# Changing a nanobody against a HicB-like antitoxin

The target is a bacterial HicB-like antitoxin domain-containing protein.

Target sequence: MKTFILKVVLAEEEDGRWSASIPALSGCSSWGYSKQEALDNIKDAAEIYIEDMIDSGEGIPAPSDKLEVMEEPAVAVSL

Starting nanobody binder, numbered sequentially: QVQLVESGGGLVQAGGSLRLSCAASGFTLRIHQMYWYRQAPGKEREWVAAIKIRGSRTEYADSVKGRFTISRDNAKNTVYLQMNSLKPEDTAVYYCYVFIFGDYWGQGTQVTVSA

Folding the sequences together gives this model.
Amino acid sequence: MKTFILKVVLAEEEDGRWSASIPALSGCSSWGYSKQEALDNIKDAAEIYIEDMIDSGEGIPAPSDKLEVMEEPAVAVSL
Amino acid sequence: QVQLVESGGGLVQAGGSLRLSCAASGFTLRIHQMYWYRQAPGKEREWVAAIKIRGSRTEYADSVKGRFTISRDNAKNTVYLQMNSLKPEDTAVYYCYVFIFGDYWGQGTQVTVSA
Repeated sequence: MKTFILKVVLAEEEDGRWSASIPALSGCSSWGYSKQEALDNIKDAAEIYIEDMIDSGEGIPAPSDKLEVMEEPAVAVSL
Repeated sequence: QVQLVESGGGLVQAGGSLRLSCAASGFTLRIHQMYWYRQAPGKEREWVAAIKIRGSRTEYADSVKGRFTISRDNAKNTVYLQMNSLKPEDTAVYYCYVFIFGDYWGQGTQVTVSA
């Protein structure tokens, strides 16, 4: 099992929706009606994105074995 | 770059069925929430169906539950709307929709249900 810690950019849209994206994963974005929903959705998207990267043999983000204190929004993805 | 192209609309008698397609390009369909909306003449655009990222979770407007089914084929980068037991009230232009840092709509496909 490998765990990836991925920074997330969150933004509240004008209509009150929350957008989420992962800069380390090009084109990986999602959204939700709340901040937590957007985080849940972007985590699901990242899992699939990284699975596809692994299947294709592309470079992947470095996994993390260490406890970290994150000062910015992030998701942990375990595969 | 993001494009959505609907097809499959037409004229059908009440009780009939149609299957709409939405061909997506410029993004990976598999990791995005996808939606169908519709707009009848003189009315506001309304949500019809949604398909979520994981587990093919689907949601439907009450007016179409049990009659419409949203699905996707990730290999073809295409979303479908199977419409069964059609009613005259289902007559509308149907739009495919995705949000990726902004709203993206297809051009729409006309569905007309005759009594």

All structures and binding effects described here were computed, not measured.

## Trial 1: F99->W/F101->Y

Both changes lay in the binder's CDR3, which faced the target's strands. F99 rested against target E13, R17 and W31, and F101 against S21 and S29. Computed binding went up sharply, making this design the incumbent. Both new rings kept the old contacts and reached target S19, while Y101 also hydrogen-bonded to S21. A broader ring and an added hydroxyl probably suited this serine-rich surface, though their effects were not separated.

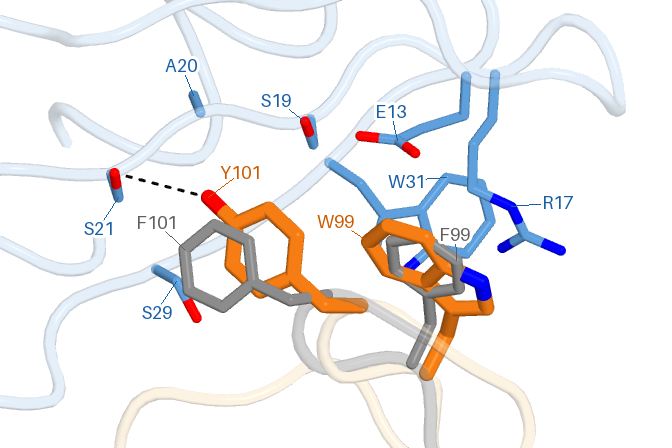
F99->W/F101->Y near target R17, S19, S21 and W31, with old side chains gray, new ones orange and target residues blue. These views use one predicted model apiece and draw its polar contacts as dashes; a bond that most other predictions lack is treated as absent in the text.

## Trial 2: Q33->K/K52->D/I53->P/R54->N

In CDR1, Q33 lay against target W31 and hydrogen-bonded to its backbone and to S30. In CDR2, K52 grazed target E37, I53 touched the helical residues N41, D44 and A45, and R54 formed a salt bridge with E47. The variant was predicted to bind far worse. It had no reliable pose, but making CDR2 more negative beside an acidic helix was a plausible cause.

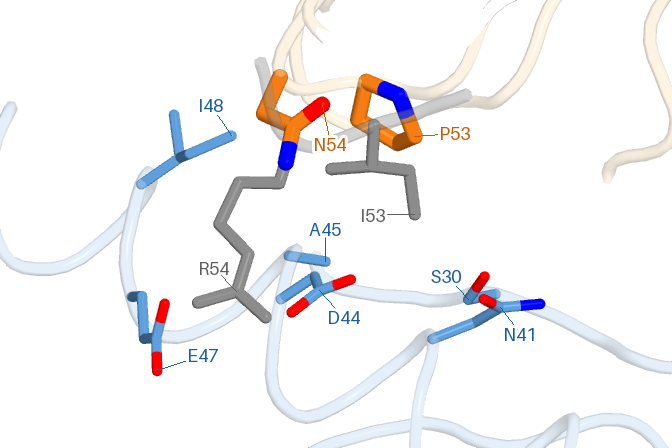
I53->P/R54->N overlaid on the incumbent's pose, near target N41, D44 and E47.

## Trial 3: Q33->N/S56->G

The first change shortened the amide that reached target S30 and W31. The second removed a CDR2 side chain with no stable target contact. Together they were predicted to diminish binding greatly. The binder could not be placed with confidence, so contacts offered no explanation.

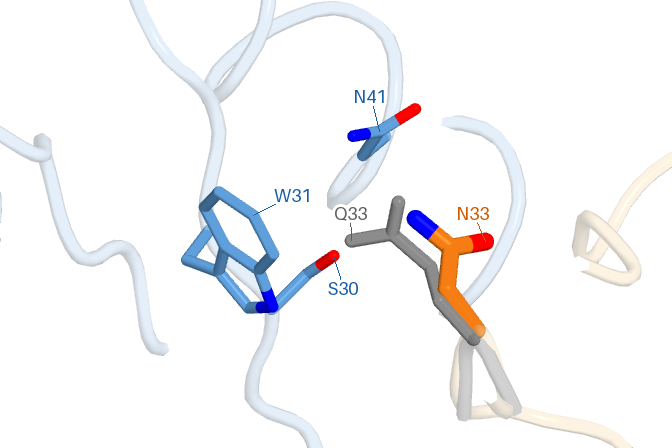
Q33->N beside target S30, W31 and N41.

## Trial 4: Q33->S/I53->V

Smaller residues replaced Q33, the partner of target S30 and W31, and I53, which sat on the target helix. Computed binding fell steeply, and no dependable pose emerged. Serine may have been too short to hydrogen-bond across the interface, although neither change was tested alone.

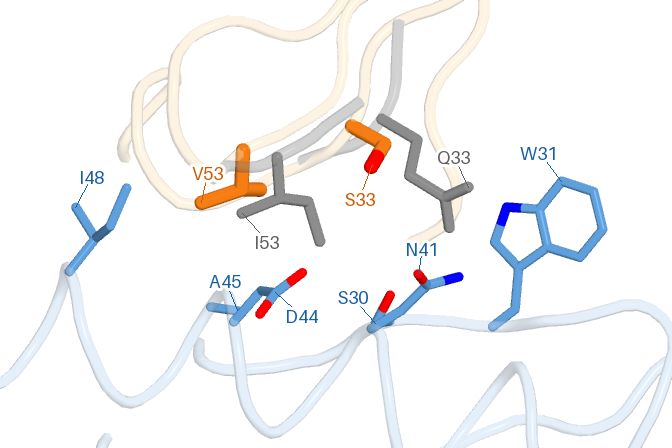
Q33->S/I53->V near target S30, W31, N41 and D44.

## Trial 5: Y35->D/R54->K

Binder Y35, in CDR1, leaned on target W31, while R54 paired with target E47. The changes were predicted to be harmless but brought no gain, so the incumbent stayed. K54 kept the salt bridge and touched D44, suggesting that either positive side chain could serve. The variant tolerated D35 making no lasting contact, Q33 losing its bond to the W31 backbone, and I53 leaving N41.

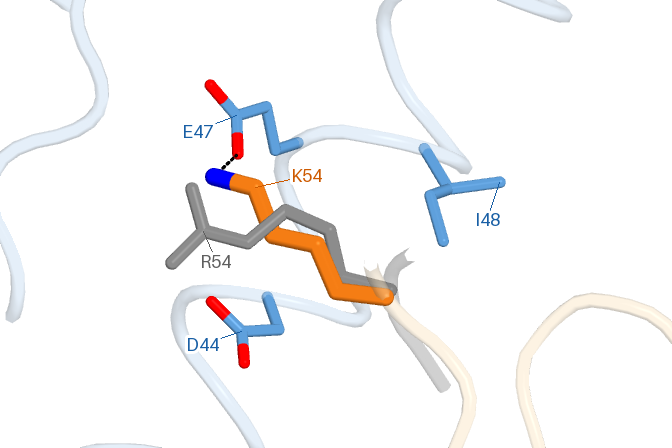
R54->K beside target D44, E47 and I48.

## Trial 6: Y35->F/I53->L/Y97->L/Y101->L

Binder Y35 touched target W31, and I53 the helix. In CDR3, Y97 hydrogen-bonded to target R17, and Y101 to S21. This set was predicted to impair binding severely. No convincing pose was found. Every replaced tyrosine lost its hydroxyl, which may have left polar target groups without partners.

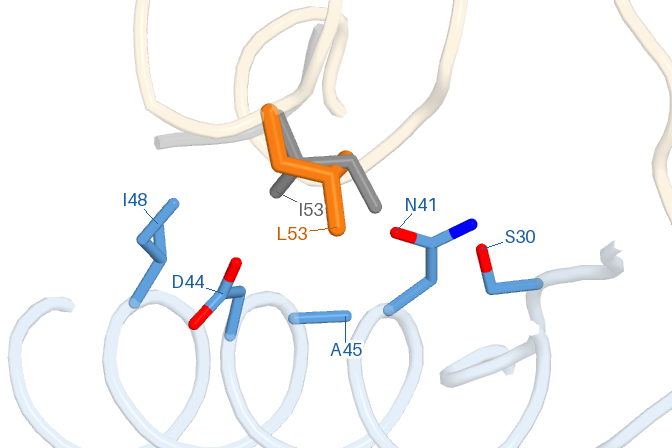
I53->L near target N41, D44, A45 and I48.

## Trial 7: Q33->Y/I53->V/W99->Y/Y101->F

Binder Q33 had bonded to target S30 and W31, I53 had met the helix, and W99 and Y101 had covered the strands. The predicted result was much worse binding, with an uncertain pose. Although both CDR3 positions stayed aromatic, smaller side chains there and a bulky ring at 33 may have spoiled the fit.

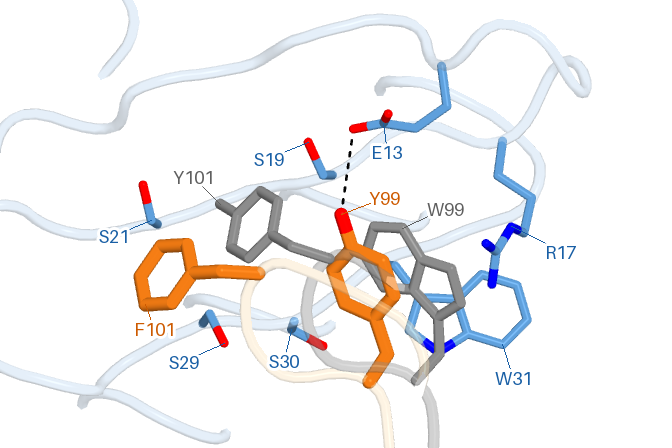
W99->Y/Y101->F over target R17, S19, S21 and W31.

## Trial 8: W99->F/Y101->S

Binder W99 spanned target E13, R17, S19 and W31, and Y101 covered S19, S21 and S29. Replacing them was predicted to be very harmful, and the complex had no trustworthy pose. Since the starting design had docked with F99, suspicion fell mainly on S101, which offered a hydroxyl but no ring.

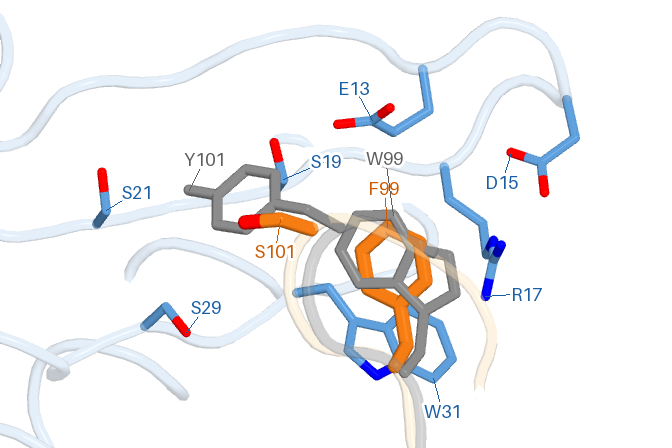
W99->F/Y101->S near target R17, S21, S29 and W31.

## Trial 9: W99->Y/Y101->G

Of the same two binder rings on the target's strands, one shrank and the other disappeared. Computed binding went far down. No pose could be trusted, but glycine probably gave up the packing on target S21 and S29 while making CDR3 more flexible.

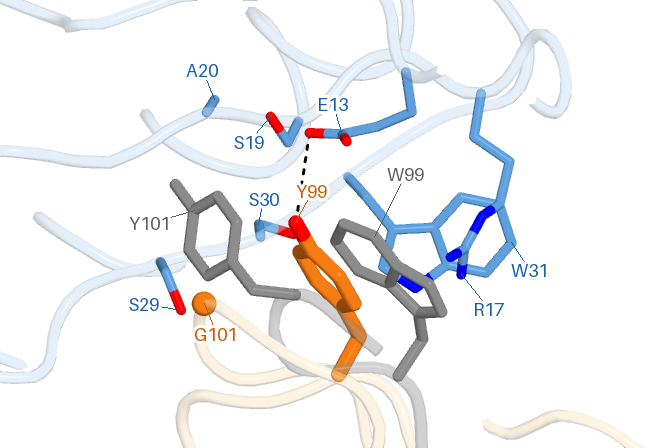
W99->Y/Y101->G near target R17, S19, S29 and W31.

## Trial 10: H32->T/I53->W/Y97->N/Y101->Q

In CDR1, H32 brushed target G27 and S29. Binder I53 met the helix, while Y97 and Y101 bonded to target R17 and S21. The design was predicted to bind much worse, and its placement was unresolved. Tryptophan may have crowded the helix, and the amides may have been poor substitutes for flat rings.

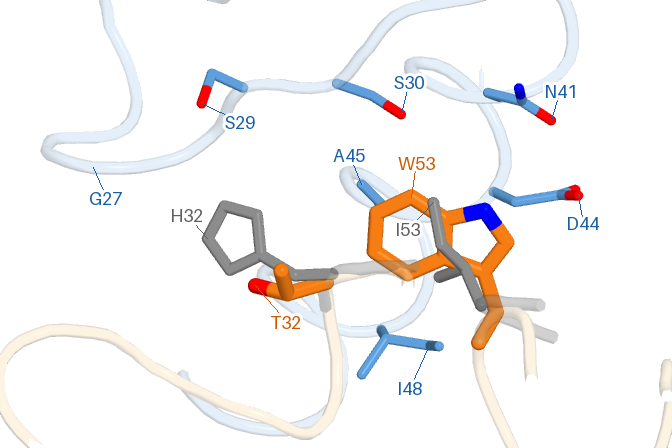
H32->T/I53->W overlaid on the incumbent's pose, near target G27, S29, N41 and D44.

## Trial 11: Q33->M/W99->F

Binder Q33 hydrogen-bonded to target S30 and W31, and W99 reached from E13 to S19 and W31. These changes were predicted to diminish binding. M33 touched W31 and N41 without the hydrogen bonds, and F99 fell short of S19. Either loss could have accounted for the decline.

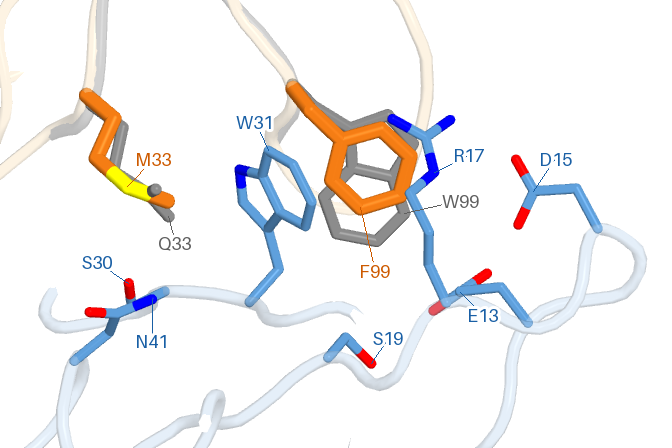
Q33->M/W99->F near target S19, S30, W31 and N41.

## Trial 12: Y35->E/I53->Q/R57->L/Y101->H

Binder Y35 contacted target W31, I53 the helix, and Y101 the strand serines. R57, in CDR2, formed a salt bridge with target D44. Computed binding went down. Q53 bonded to the N41 backbone and touched I48, but E35 and H101 made only glancing contacts and L57 no steady one. Binder Q33 also lost its bond to the W31 backbone, and D103 its salt bridge with R17. The losses apparently outweighed the gains.

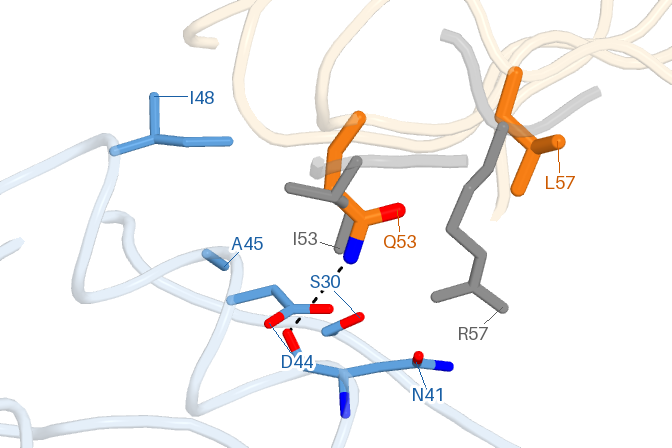
I53->Q/R57->L beside target N41, D44 and I48.

## Trial 13: Y97->H/Y101->R

Binder Y97 hydrogen-bonded to target R17, and Y101 lay across S19, S21 and S29. The pair of changes was predicted to impair binding badly. Neither new residue held a consistent contact. Histidine was perhaps too short to reach R17, and flexible arginine ill suited to a flat, uncharged patch.

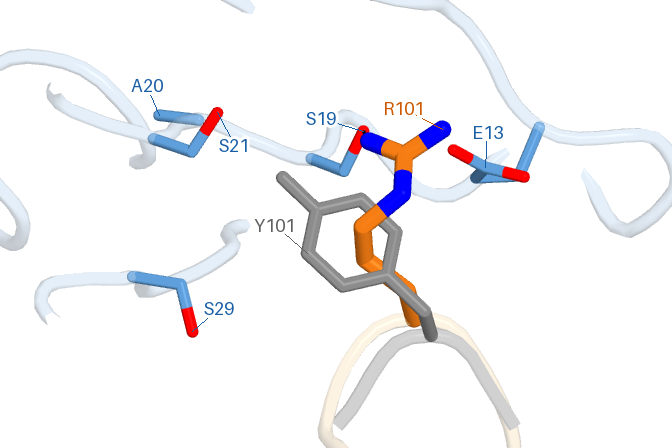
Y101->R near target S19, S21 and S29.

## Trial 14: H32->N/D103->Q

Binder H32 skimmed target G27 and S29, while D103, in CDR3, formed a salt bridge with target R17. Computed binding was essentially unchanged, and the incumbent remained. N32 just reached S29, and Q103 had no persistent partner. The salt bridge therefore seemed dispensable, perhaps because water competed for its charges.

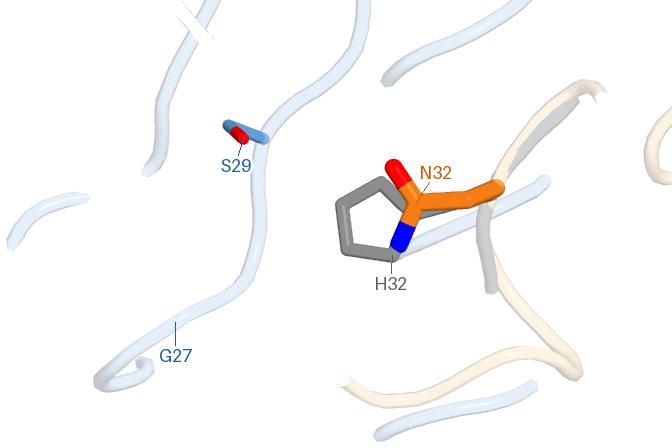
H32->N beside target G27 and S29.

## Trial 15: R30->T/I100->T

In CDR1, R30 lay along target I48 and paired with D52. In CDR3, I100 only grazed target S29. The threonines were predicted to be very harmful, leaving no credible pose. Threonine lacks arginine's reach and charge, which probably mattered on the helix, but a polar residue at 100 might also have unsettled CDR3.

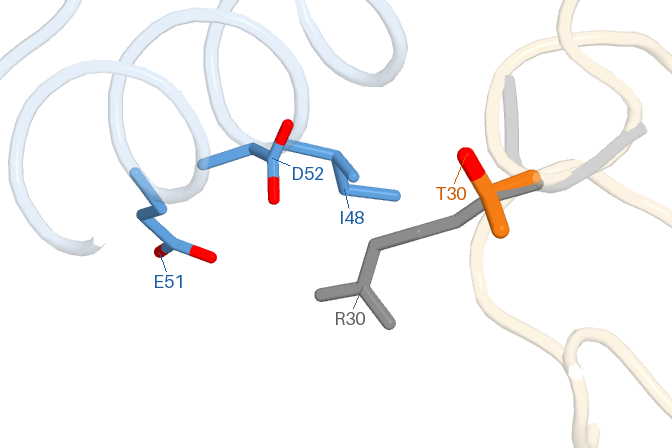
R30->T near target I48, E51 and D52.

## Trial 16: L29->F/Q33->N/I53->V/I100->V

Binder L29, in CDR1, had no regular target contact. Q33 bonded to target S30 and W31, I53 touched N41, D44 and A45, and I100 grazed S29. This combination was predicted to boost binding and became the incumbent.

N33 now hydrogen-bonded to target N41, and V53 sat against D44 and I48. F29 remained out of contact, and V100 marginal. Elsewhere, binder H32 gained a bond to the target's G27 backbone, Y35 bonded to W31, and Y97 packed against W31. Y101 gave up its S19 contact and S21 hydrogen bond.

The gain probably came from the interface settling differently as a whole. N33 and V53 had each appeared in much poorer variants, a reminder that a change's effect can depend on its companions.

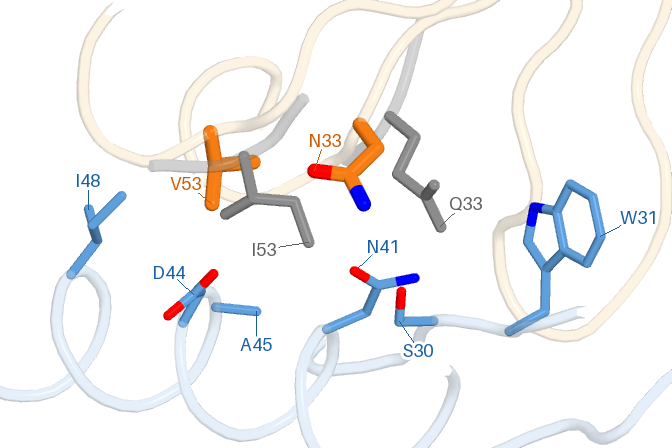
Q33->N/I53->V near target W31, N41, D44 and I48.

## Trial 17: N33->S/R54->Q

In the new incumbent, N33 bonded to target N41, and R54 touched D44 and formed salt bridges with E47 and E51. Computed binding dropped sharply. S33 had no stable partner, and Q54 merely brushed the helix. Binder H32 gained a bond to target S29, but Y97 left W31 and W99 lost a bond to the S30 backbone. Lost reach at 33 and lost charge at 54 were both likely contributors.

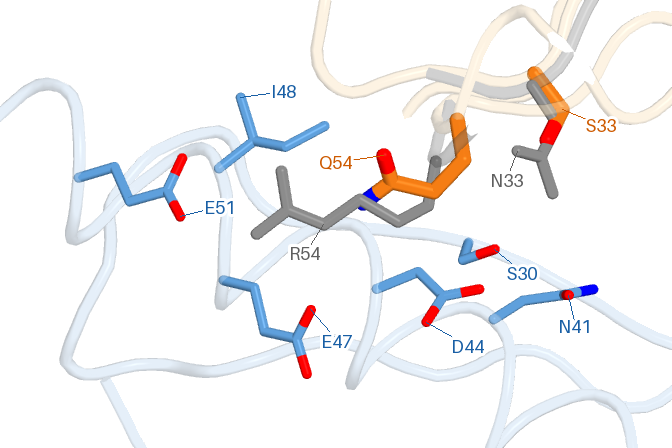
N33->S/R54->Q near target N41, D44, E47 and E51.

## Trial 18: Y35->T/V53->D/R54->I/Y101->D

Binder Y35 bonded to target W31, V53 and R54 held the helix, and Y101 bonded to the backbone of the target's G27–C28 loop. The variant was predicted to bind far worse and yielded no reliable pose. Placing aspartate near target D44 while removing the neighbouring positive charge probably caused repulsion, on top of the loss of aromatic packing.

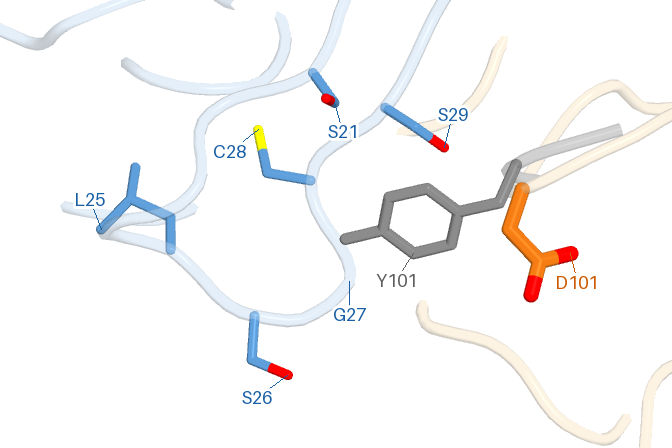
Y101->D overlaid on the incumbent's pose, near target S21, G27, C28 and S29.

## Trial 19: H32->L/Y35->F/W99->N/D103->W

Binder H32 bonded to the target's G27 backbone, Y35 to W31, and D103 to R17, while W99 spread across the strands. These changes were predicted to diminish binding drastically. The pose was indeterminate, but asparagine presumably could not cover tryptophan's footprint, and L32 and F35 lacked hydrogen-bonding side chains.

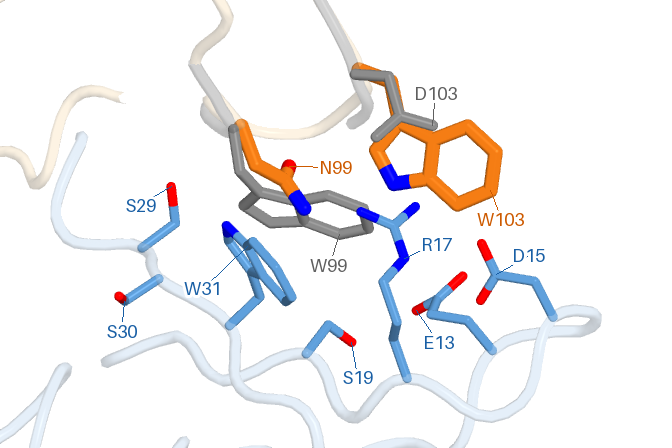
W99->N/D103->W overlaid on the incumbent's pose, near target E13, R17, S19 and W31.

## What the predictions favor

The best design came from trial 16 and carried L29->F/Q33->N/I53->V/F99->W/I100->V/F101->Y. It was predicted to bind far better than the start, with moderate confidence in the modelled interface.

Its sequence: QVQLVESGGGLVQAGGSLRLSCAASGFTFRIHNMYWYRQAPGKEREWVAAIKVRGSRTEYADSVKGRFTISRDNAKNTVYLQMNSLKPEDTAVYYCYVWVYGDYWGQGTQVTVSA

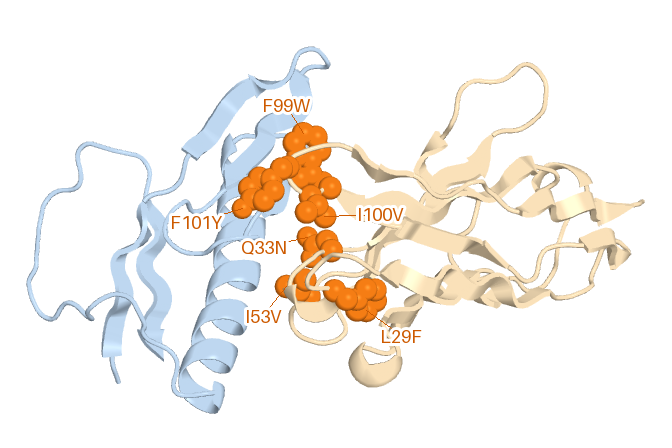
The final complex, with the target pale blue, the binder pale orange and side chains that differ from the start as orange spheres.

On the target's strands, the predictions favored large aromatics able to hydrogen-bond. Binder W99 covered the area from target E13 and R17 to S30 and W31, and Y101 joined S21 and S29 to the G27–C28 loop. Y97 supported them at target R17 and W31. Binder Y35, H32 and D103 also made contacts, but were replaceable in the earlier incumbent.

On the target's helix, the predictions favored positive charge around a compact hydrophobic centre. Binder R30 paired with target D52, and R54 with E47 and E51, although lysine at 54 had also been tolerated. Between them, binder I31 and V53 packed around target I48. An amide at 33 appeared in every incumbent, with N33 joining K52 in bonding to target N41.

Most changes were tested in groups, so the cautions are inferences. The predictions argued against shrinking the rings at binder positions 99 and 101, replacing Y97, putting serine at 33, removing the positive charge at 30 or 54, and adding acidic CDR2 residues opposite the target's acidic helix.